Q: What is the target?

A: It is a DUF2642 domain-containing protein from Alkalihalobacillus, possibly just one domain of it. The binder is a nanobody.

Q: Here is the target sequence: MTNRTKSRYASVADPFLLNRLHVSVGKNLIVQTKKDTLRGILVDVQPNLIVLCHYDEMVSVHLNQIIAILPQ

And the starting nanobody: QVQLVETGGGLVQPGGSLRLSCTASGFISSYKFATWYRQAPGKQRELVAVIFTANDRTNYTDSVRGRFTISRDNTKNMVYLQMNSLKPEDTAVYYCNVRPSPSWGQGTQVTVSS

Predicted starting complex, target first:
């Protein structure tokens, strides 16, 4: 039996995802999507999307494209 | 609790300019970033601009980049949005926010119409 080792991880199926996203505003996140992995500061959380800022880019990511979210 | 008051909106012709102000009052000692949002009738709120307090770095949504400038006055807990070259598509109620504020103000109406 393996111990559950804690790592900060969330998926779109998690019913607490929005709450965990709200507490992560202002933090750097790694966001795994269906097509790529994005990195940036979480600046906005909406029911259907989040907004990340990375260098000169501000990009919206629809929640239905997100596989996993990892804090940095 | 932080209270937010937006001012500076109004009616302006296409190509005109407006400067919005946001007063953050109440229980705010520091914040990581400030934002301006806008919401047109029947549409979802859109993030327009962000400014980070650590380095004053700014980011903008593509539709306003080069026309709008977000700024702040740390000594007065003020956040501003200078809007130039206004277009009818910029018509909306504009709201500011600072992290970690859970509150929204009443917003300020910007109407761009000939």
């Amino acid at each position: 039996m393996t111990n559950r080792t804690k790592s900060r991880y969330a998926s779109v199926a998690d019913p607490f995802l929005l709450n965990r996203l709200h507490v992560s505003v202002g933090k750097n996140l790694i966001v795994q999507t269906k097509k790529d992995t994005l990195r940036g500061i979480l600046v906005d959380v909406q029911p259907n999307l989040i907004v990340l800022c990375h260098y000169d880019e501000m990009v919206s990511v629809h929640l239905n494209q997100i596989i996993a979210i990892l804090p940095q | 609790q932080v209270q937010l008051v937006e001012t500076g909106g109004g009616l302006v012709q296409p190509g005109g300019s407006l400067r919005l102000s946001c007063t953050a009052s109440g229980f705010i000692s520091s914040y990581k970033f400030a934002t301006w949002y806008r919401q047109a009738p029947g549409k979802q709120r859109e993030l327009v601009a962000v400014i980070f307090t650590a380095n004053d770095r700014t980011n903008y949504t593509d539709s306003v980049r080069g026309r709008f400038t977000i700024s702040r006055d740390n000594t007065k807990n003020m956040v501003y949005l200078q809007m130039n070259s206004l277009k009818p598509e910029d018509t909306a109620v504009y709201y500011c926010n600072v992290r970690p504020s859970p509150s929204w103000g009443q917003g300020t109406q910007v109407t761009v119409s000939s």

Where is the site?

A: Numbering each chain sequentially, it centers on the target's strand residues I41, V43, D44, Q46, C53 and M58, bordered by loops carrying V25 and Y55. The nanobody meets it with its framework and all three CDR loops. Every structure and outcome here is an in silico prediction of binding, not a measurement.

Q: The first candidate is R99S+S101Q, in CDR3. How does it fare?

A: The predicted effect is positive, and it becomes the template. Binder R99 rests against target V25, whereas serine only grazes it. Position 101 makes no lasting contact either way. Removing a long, charged side chain beside a hydrophobic one may help, but the contacts don't explain the gain, and neither edit is tested alone.

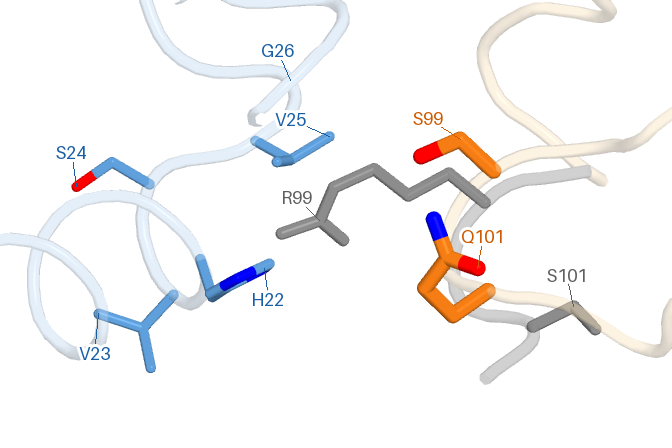
R99S+S101Q near target H22, V25 and G26, with old side chains in gray, new ones in orange and target residues in blue. The close-ups each come from a single predicted structure, whose polar contacts are dashed; the text follows the consensus of the predictions, so the two can differ.

Q: What about R57N, in CDR2?

A: Its predicted effect is negative, so the template stays. Binder R57 brushes target Y55, and the shorter asparagine loses that touch. Arginine can lie against an aromatic ring, so even this light contact may be useful.

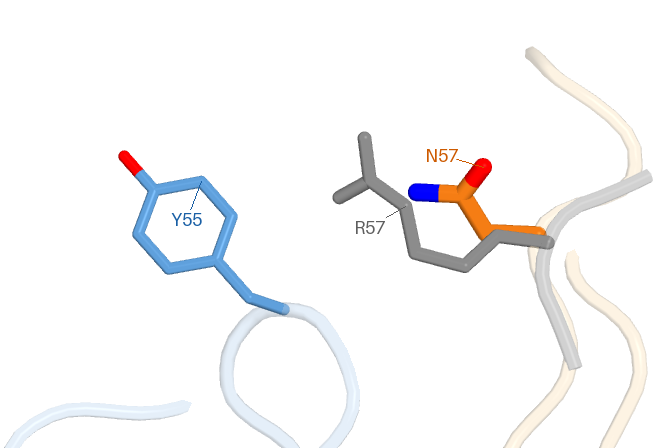
R57N beside target Y55.

Q: And F52L+N59Q, in the same loop?

A: Strongly negative in the prediction. In the template, binder F52 sits against target I41, V43 and C53. Binder N59 lies against target C53 and M58 and hydrogen-bonds to the backbone of Y55 and E57. The candidate has no reliable bound arrangement, so its new contacts are unknown. Leucine removes a ring and glutamine lengthens a hydrogen-bonding side chain, and either could disturb the fit.

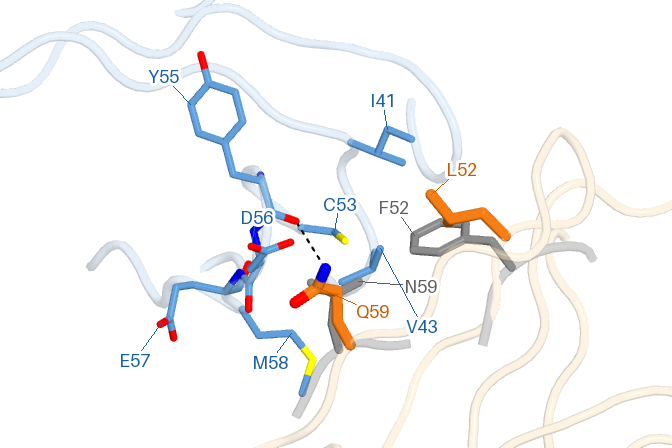
F52L+N59Q with target I41, V43, C53, Y55, E57 and M58.

Q: How does F52A+R57L do?

A: It has a large negative predicted effect, and no dependable placement on the target. Alanine would leave the target's I41, V43 and C53 patch mostly uncovered, while leucine replaces the arginine near target Y55. Their shares of the loss can't be separated.

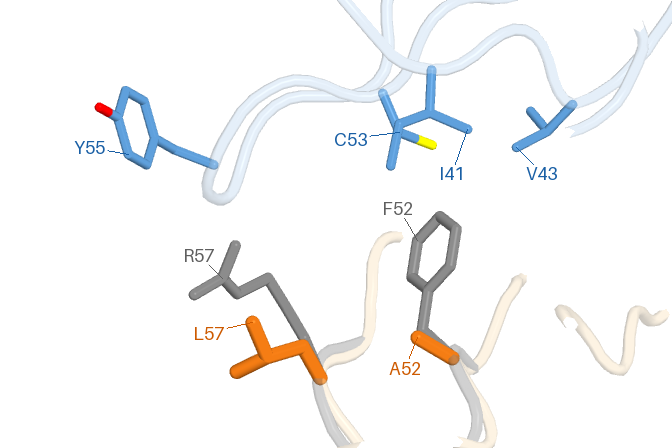
F52A+R57L laid onto the earlier design's pose, with target I41, V43, C53 and Y55.

Q: What does F52L do alone?

A: The predicted effect is again strongly negative, with the docking uncertain. This edit is therefore enough to cause a large loss. Leucine is hydrophobic too, which suggests that target I41, V43 and C53 need the reach and flat face of the phenyl ring.

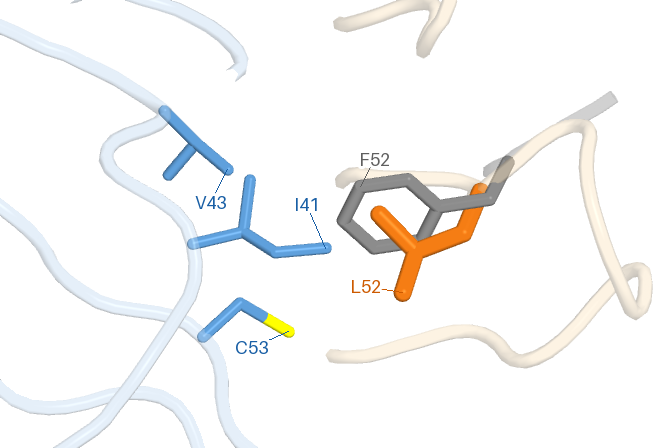
F52L with target I41, V43 and C53.

Q: And F52L+R57V?

A: The prediction is sharply negative, with no settled complex. Valine in place of the arginine near target Y55 fails to make up for the missing ring. Since F52L is so costly already, this says little about valine itself.

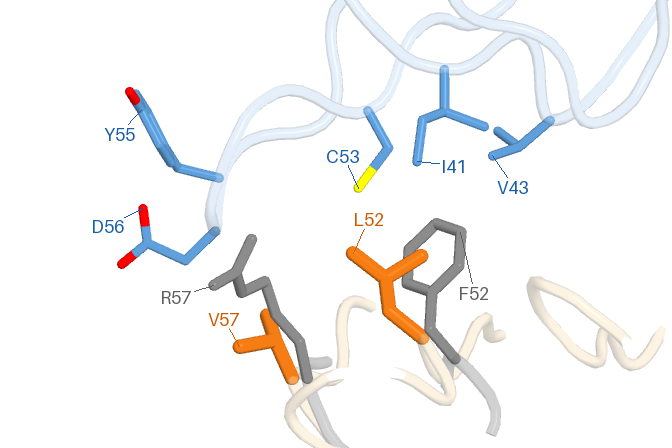
F52L+R57V with target I41, V43, C53 and Y55.

Q: What happens with V50Y, also in CDR2?

A: A large negative effect is predicted. Binder V50 nestles against target V43 and M58, but with tyrosine the nanobody can't be placed reliably. The ring may be too bulky for that space, or its hydroxyl may be unwelcome there.

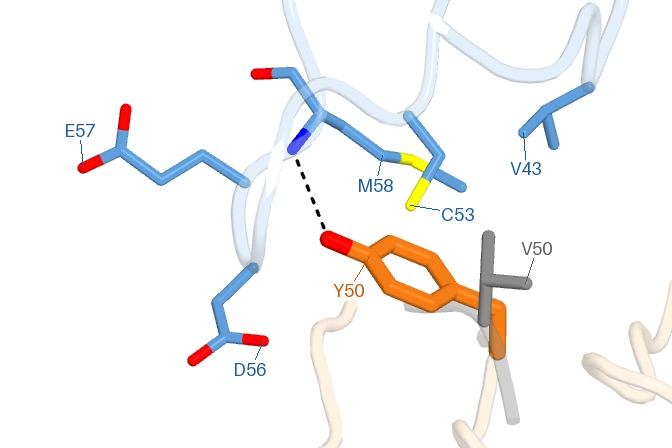
V50Y with target V43, C53 and M58.

Q: And V50F?

A: Its predicted effect is heavily negative too, and the placement is again uncertain. Phenylalanine has no hydroxyl, so bulk is the likelier problem for both rings. The space beside target V43 and M58 seems to suit a compact side chain.

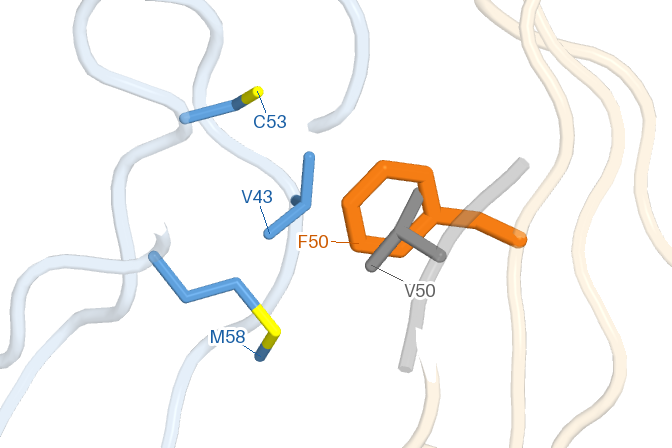
V50F with target V43, C53 and M58.

Q: What does F52Y give?

A: A strongly negative predicted effect. Tyrosine keeps the contact with target I41 but loses V43 and C53. Binder V50 also comes away from target V43 and M58, and binder Q44 stops resting against target Q46. The added hydroxyl probably fits this nonpolar patch poorly and shifts the nanobody, so being aromatic is not enough.

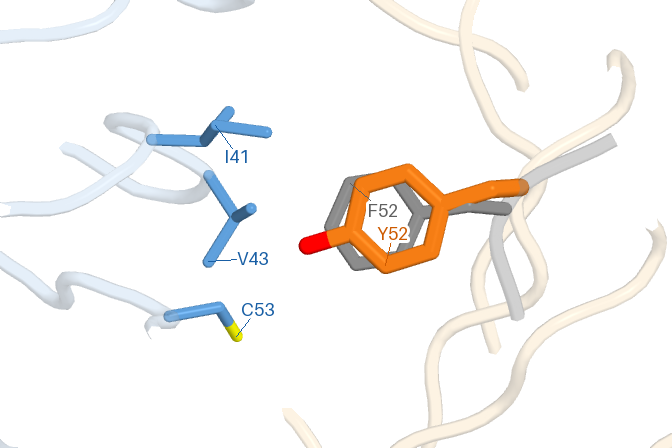
F52Y with target I41, V43 and C53.

Q: How about F52V+N59Q?

A: The effect is predicted to be very negative, leaving no trustworthy pose. Valine is probably too short to span target I41, V43 and C53. Glutamine may also misplace the amide that bonds to the target backbone, though this pair can't show that.

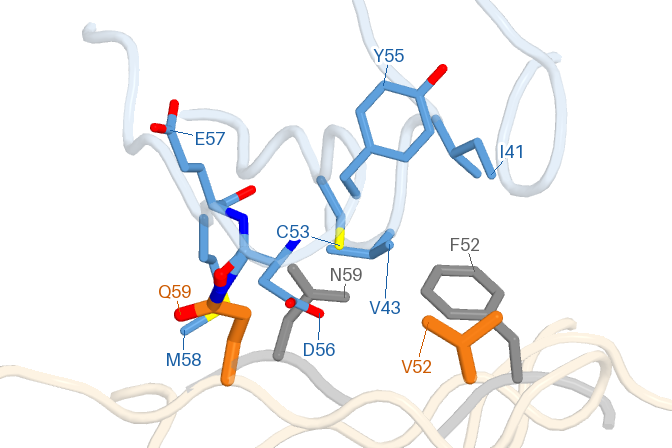
F52V+N59Q with target I41, V43, C53, Y55, E57 and M58.

Q: And F52T+N59R?

A: Here the prediction is deeply negative, and the binding geometry is unresolved. Threonine offers a small polar group to the hydrophobic patch that binder F52 covers. Arginine brings length and charge where binder N59 meets the backbone of target Y55 and E57. Either could be responsible.

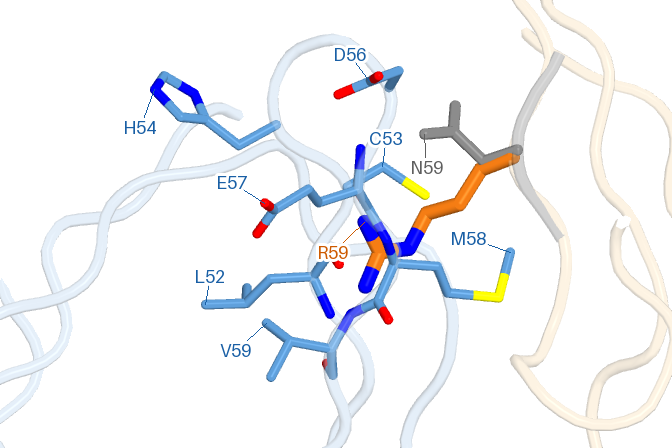
N59R laid onto the earlier design's pose, with target C53, D56, E57 and M58.

Q: What comes of P100G, in CDR3?

A: A positive predicted effect, so this is the new template, keeping R99S+S101Q. The proline has no lasting target contact, while glycine lightly touches target V25. Elsewhere, binder K32 gains a hydrogen bond to the backbone of target G26, and binder L47 now meets target V51. Freeing the backbone from proline's ring may let the nanobody settle more closely.

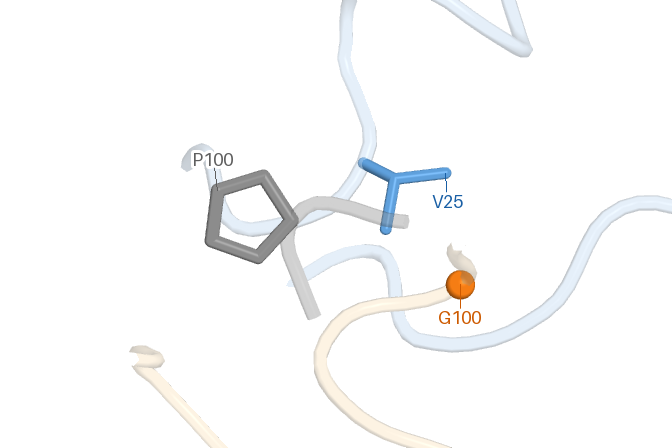
P100G near target V25, with the old binder laid onto the new pose.

Q: How does F33L+V50R, in CDR1 and CDR2, compare?

A: The predicted effect is negative by a wide margin, with no credible docking. Binder F33 covers target V25 and V43, and leucine would offer less surface. Arginine puts a long, charged group beside target V43 and M58. That fits the apparent size limit at binder position 50, but neither edit is isolated.

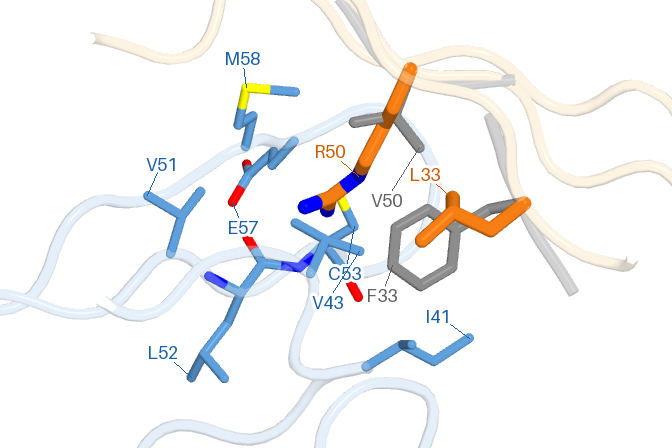
F33L+V50R laid onto the earlier design's pose, with target I41, V43, C53 and M58.

Q: And A34L+P102L, in CDR1 and CDR3?

A: This pair has a positive predicted effect and joins the template. Binder position 34 has no steady target contact before or after. Leucine at 102 just reaches target H22, which the proline does not, and binder L47 gains contact with target V43. Changed packing within the nanobody or a looser CDR3 could contribute, so neither edit gets sole credit.

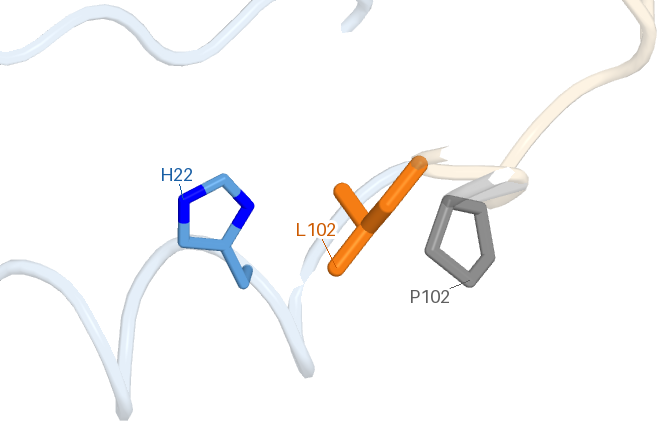
P102L beside target H22.

Q: What about F33Q+F52L?

A: It is predicted to have a large negative effect, and no convincing complex emerges. The pair removes both binder rings that meet target V43, and puts a polar amide by target V25. F52L alone is severely damaging in an earlier template, so the cost of F33Q remains unknown.

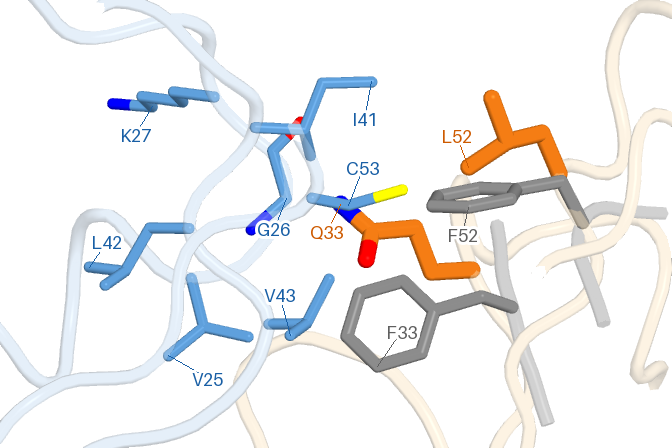
F33Q+F52L with target V25, I41, V43 and C53.

Q: And N59L+G100I?

A: The predicted effect comes out strongly negative. Leucine at binder position 59 lies against target C53, D56 and M58, but its side chain cannot make asparagine's hydrogen bonds to the Y55 and E57 backbone. Isoleucine at 100 loses the touch on target V25. Binder V50 and F52 both leave target V43, and binder R65 loses its hydrogen bond to the target's D56 backbone. Lost polar anchoring or a stiffer CDR3 could each explain the shift.

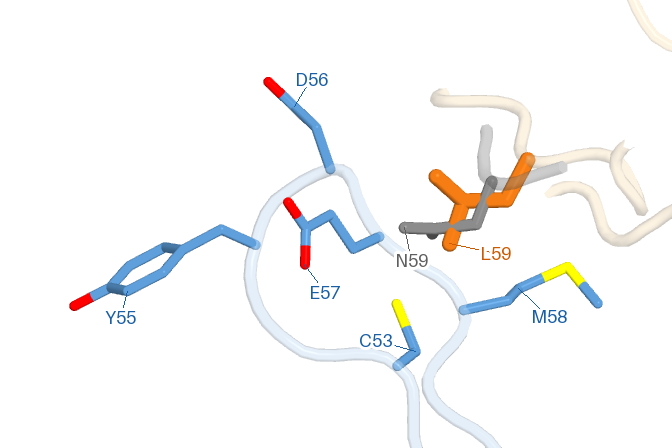
N59L with target C53, Y55, D56, E57 and M58.

Q: Which design is best overall?

A: The template carrying A34L+R99S+P100G+S101Q+P102L. Its predicted binding is far better than the start's, and its interface is modelled with confidence.

Its sequence is: QVQLVETGGGLVQPGGSLRLSCTASGFISSYKFLTWYRQAPGKQRELVAVIFTANDRTNYTDSVRGRFTISRDNTKNMVYLQMNSLKPEDTAVYYCNVSGQLSWGQGTQVTVSS

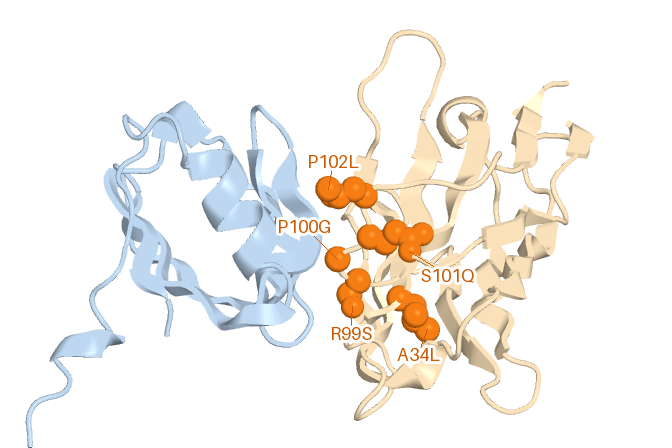
The final complex, with the target in pale blue, the binder in pale orange and side chains that differ from the start as orange spheres.

Q: So what does this target want from a binder?

A: The predictions favor a closely fitted hydrophobic core around target V43. That means phenylalanine at binder position 52, over target I41, V43 and C53, and a compact valine at 50, against target V43 and M58. Binder F33 and L47 complete the core, though neither is tested alone.

Around it, the favored design has polar anchors, whose value is inferred from their contacts. Binder N59 bonds to the backbone of target Y55 and E57, binder K32 to that of G26, and binder R65 to that of D56. In the framework, Y37 bonds to target D44, Q44 to target Q46 and N48, and R45 to target Q46 through a backbone hydrogen bond. Arginine is preferred to asparagine at binder position 57, beside target Y55.

The predictions argue against smaller or hydroxyl-bearing side chains at binder position 52 and bulky ones at 50. Every predicted gain involves CDR3 edits at the edge of the interface, including glycine for proline at 100, while the core residues stay as they are.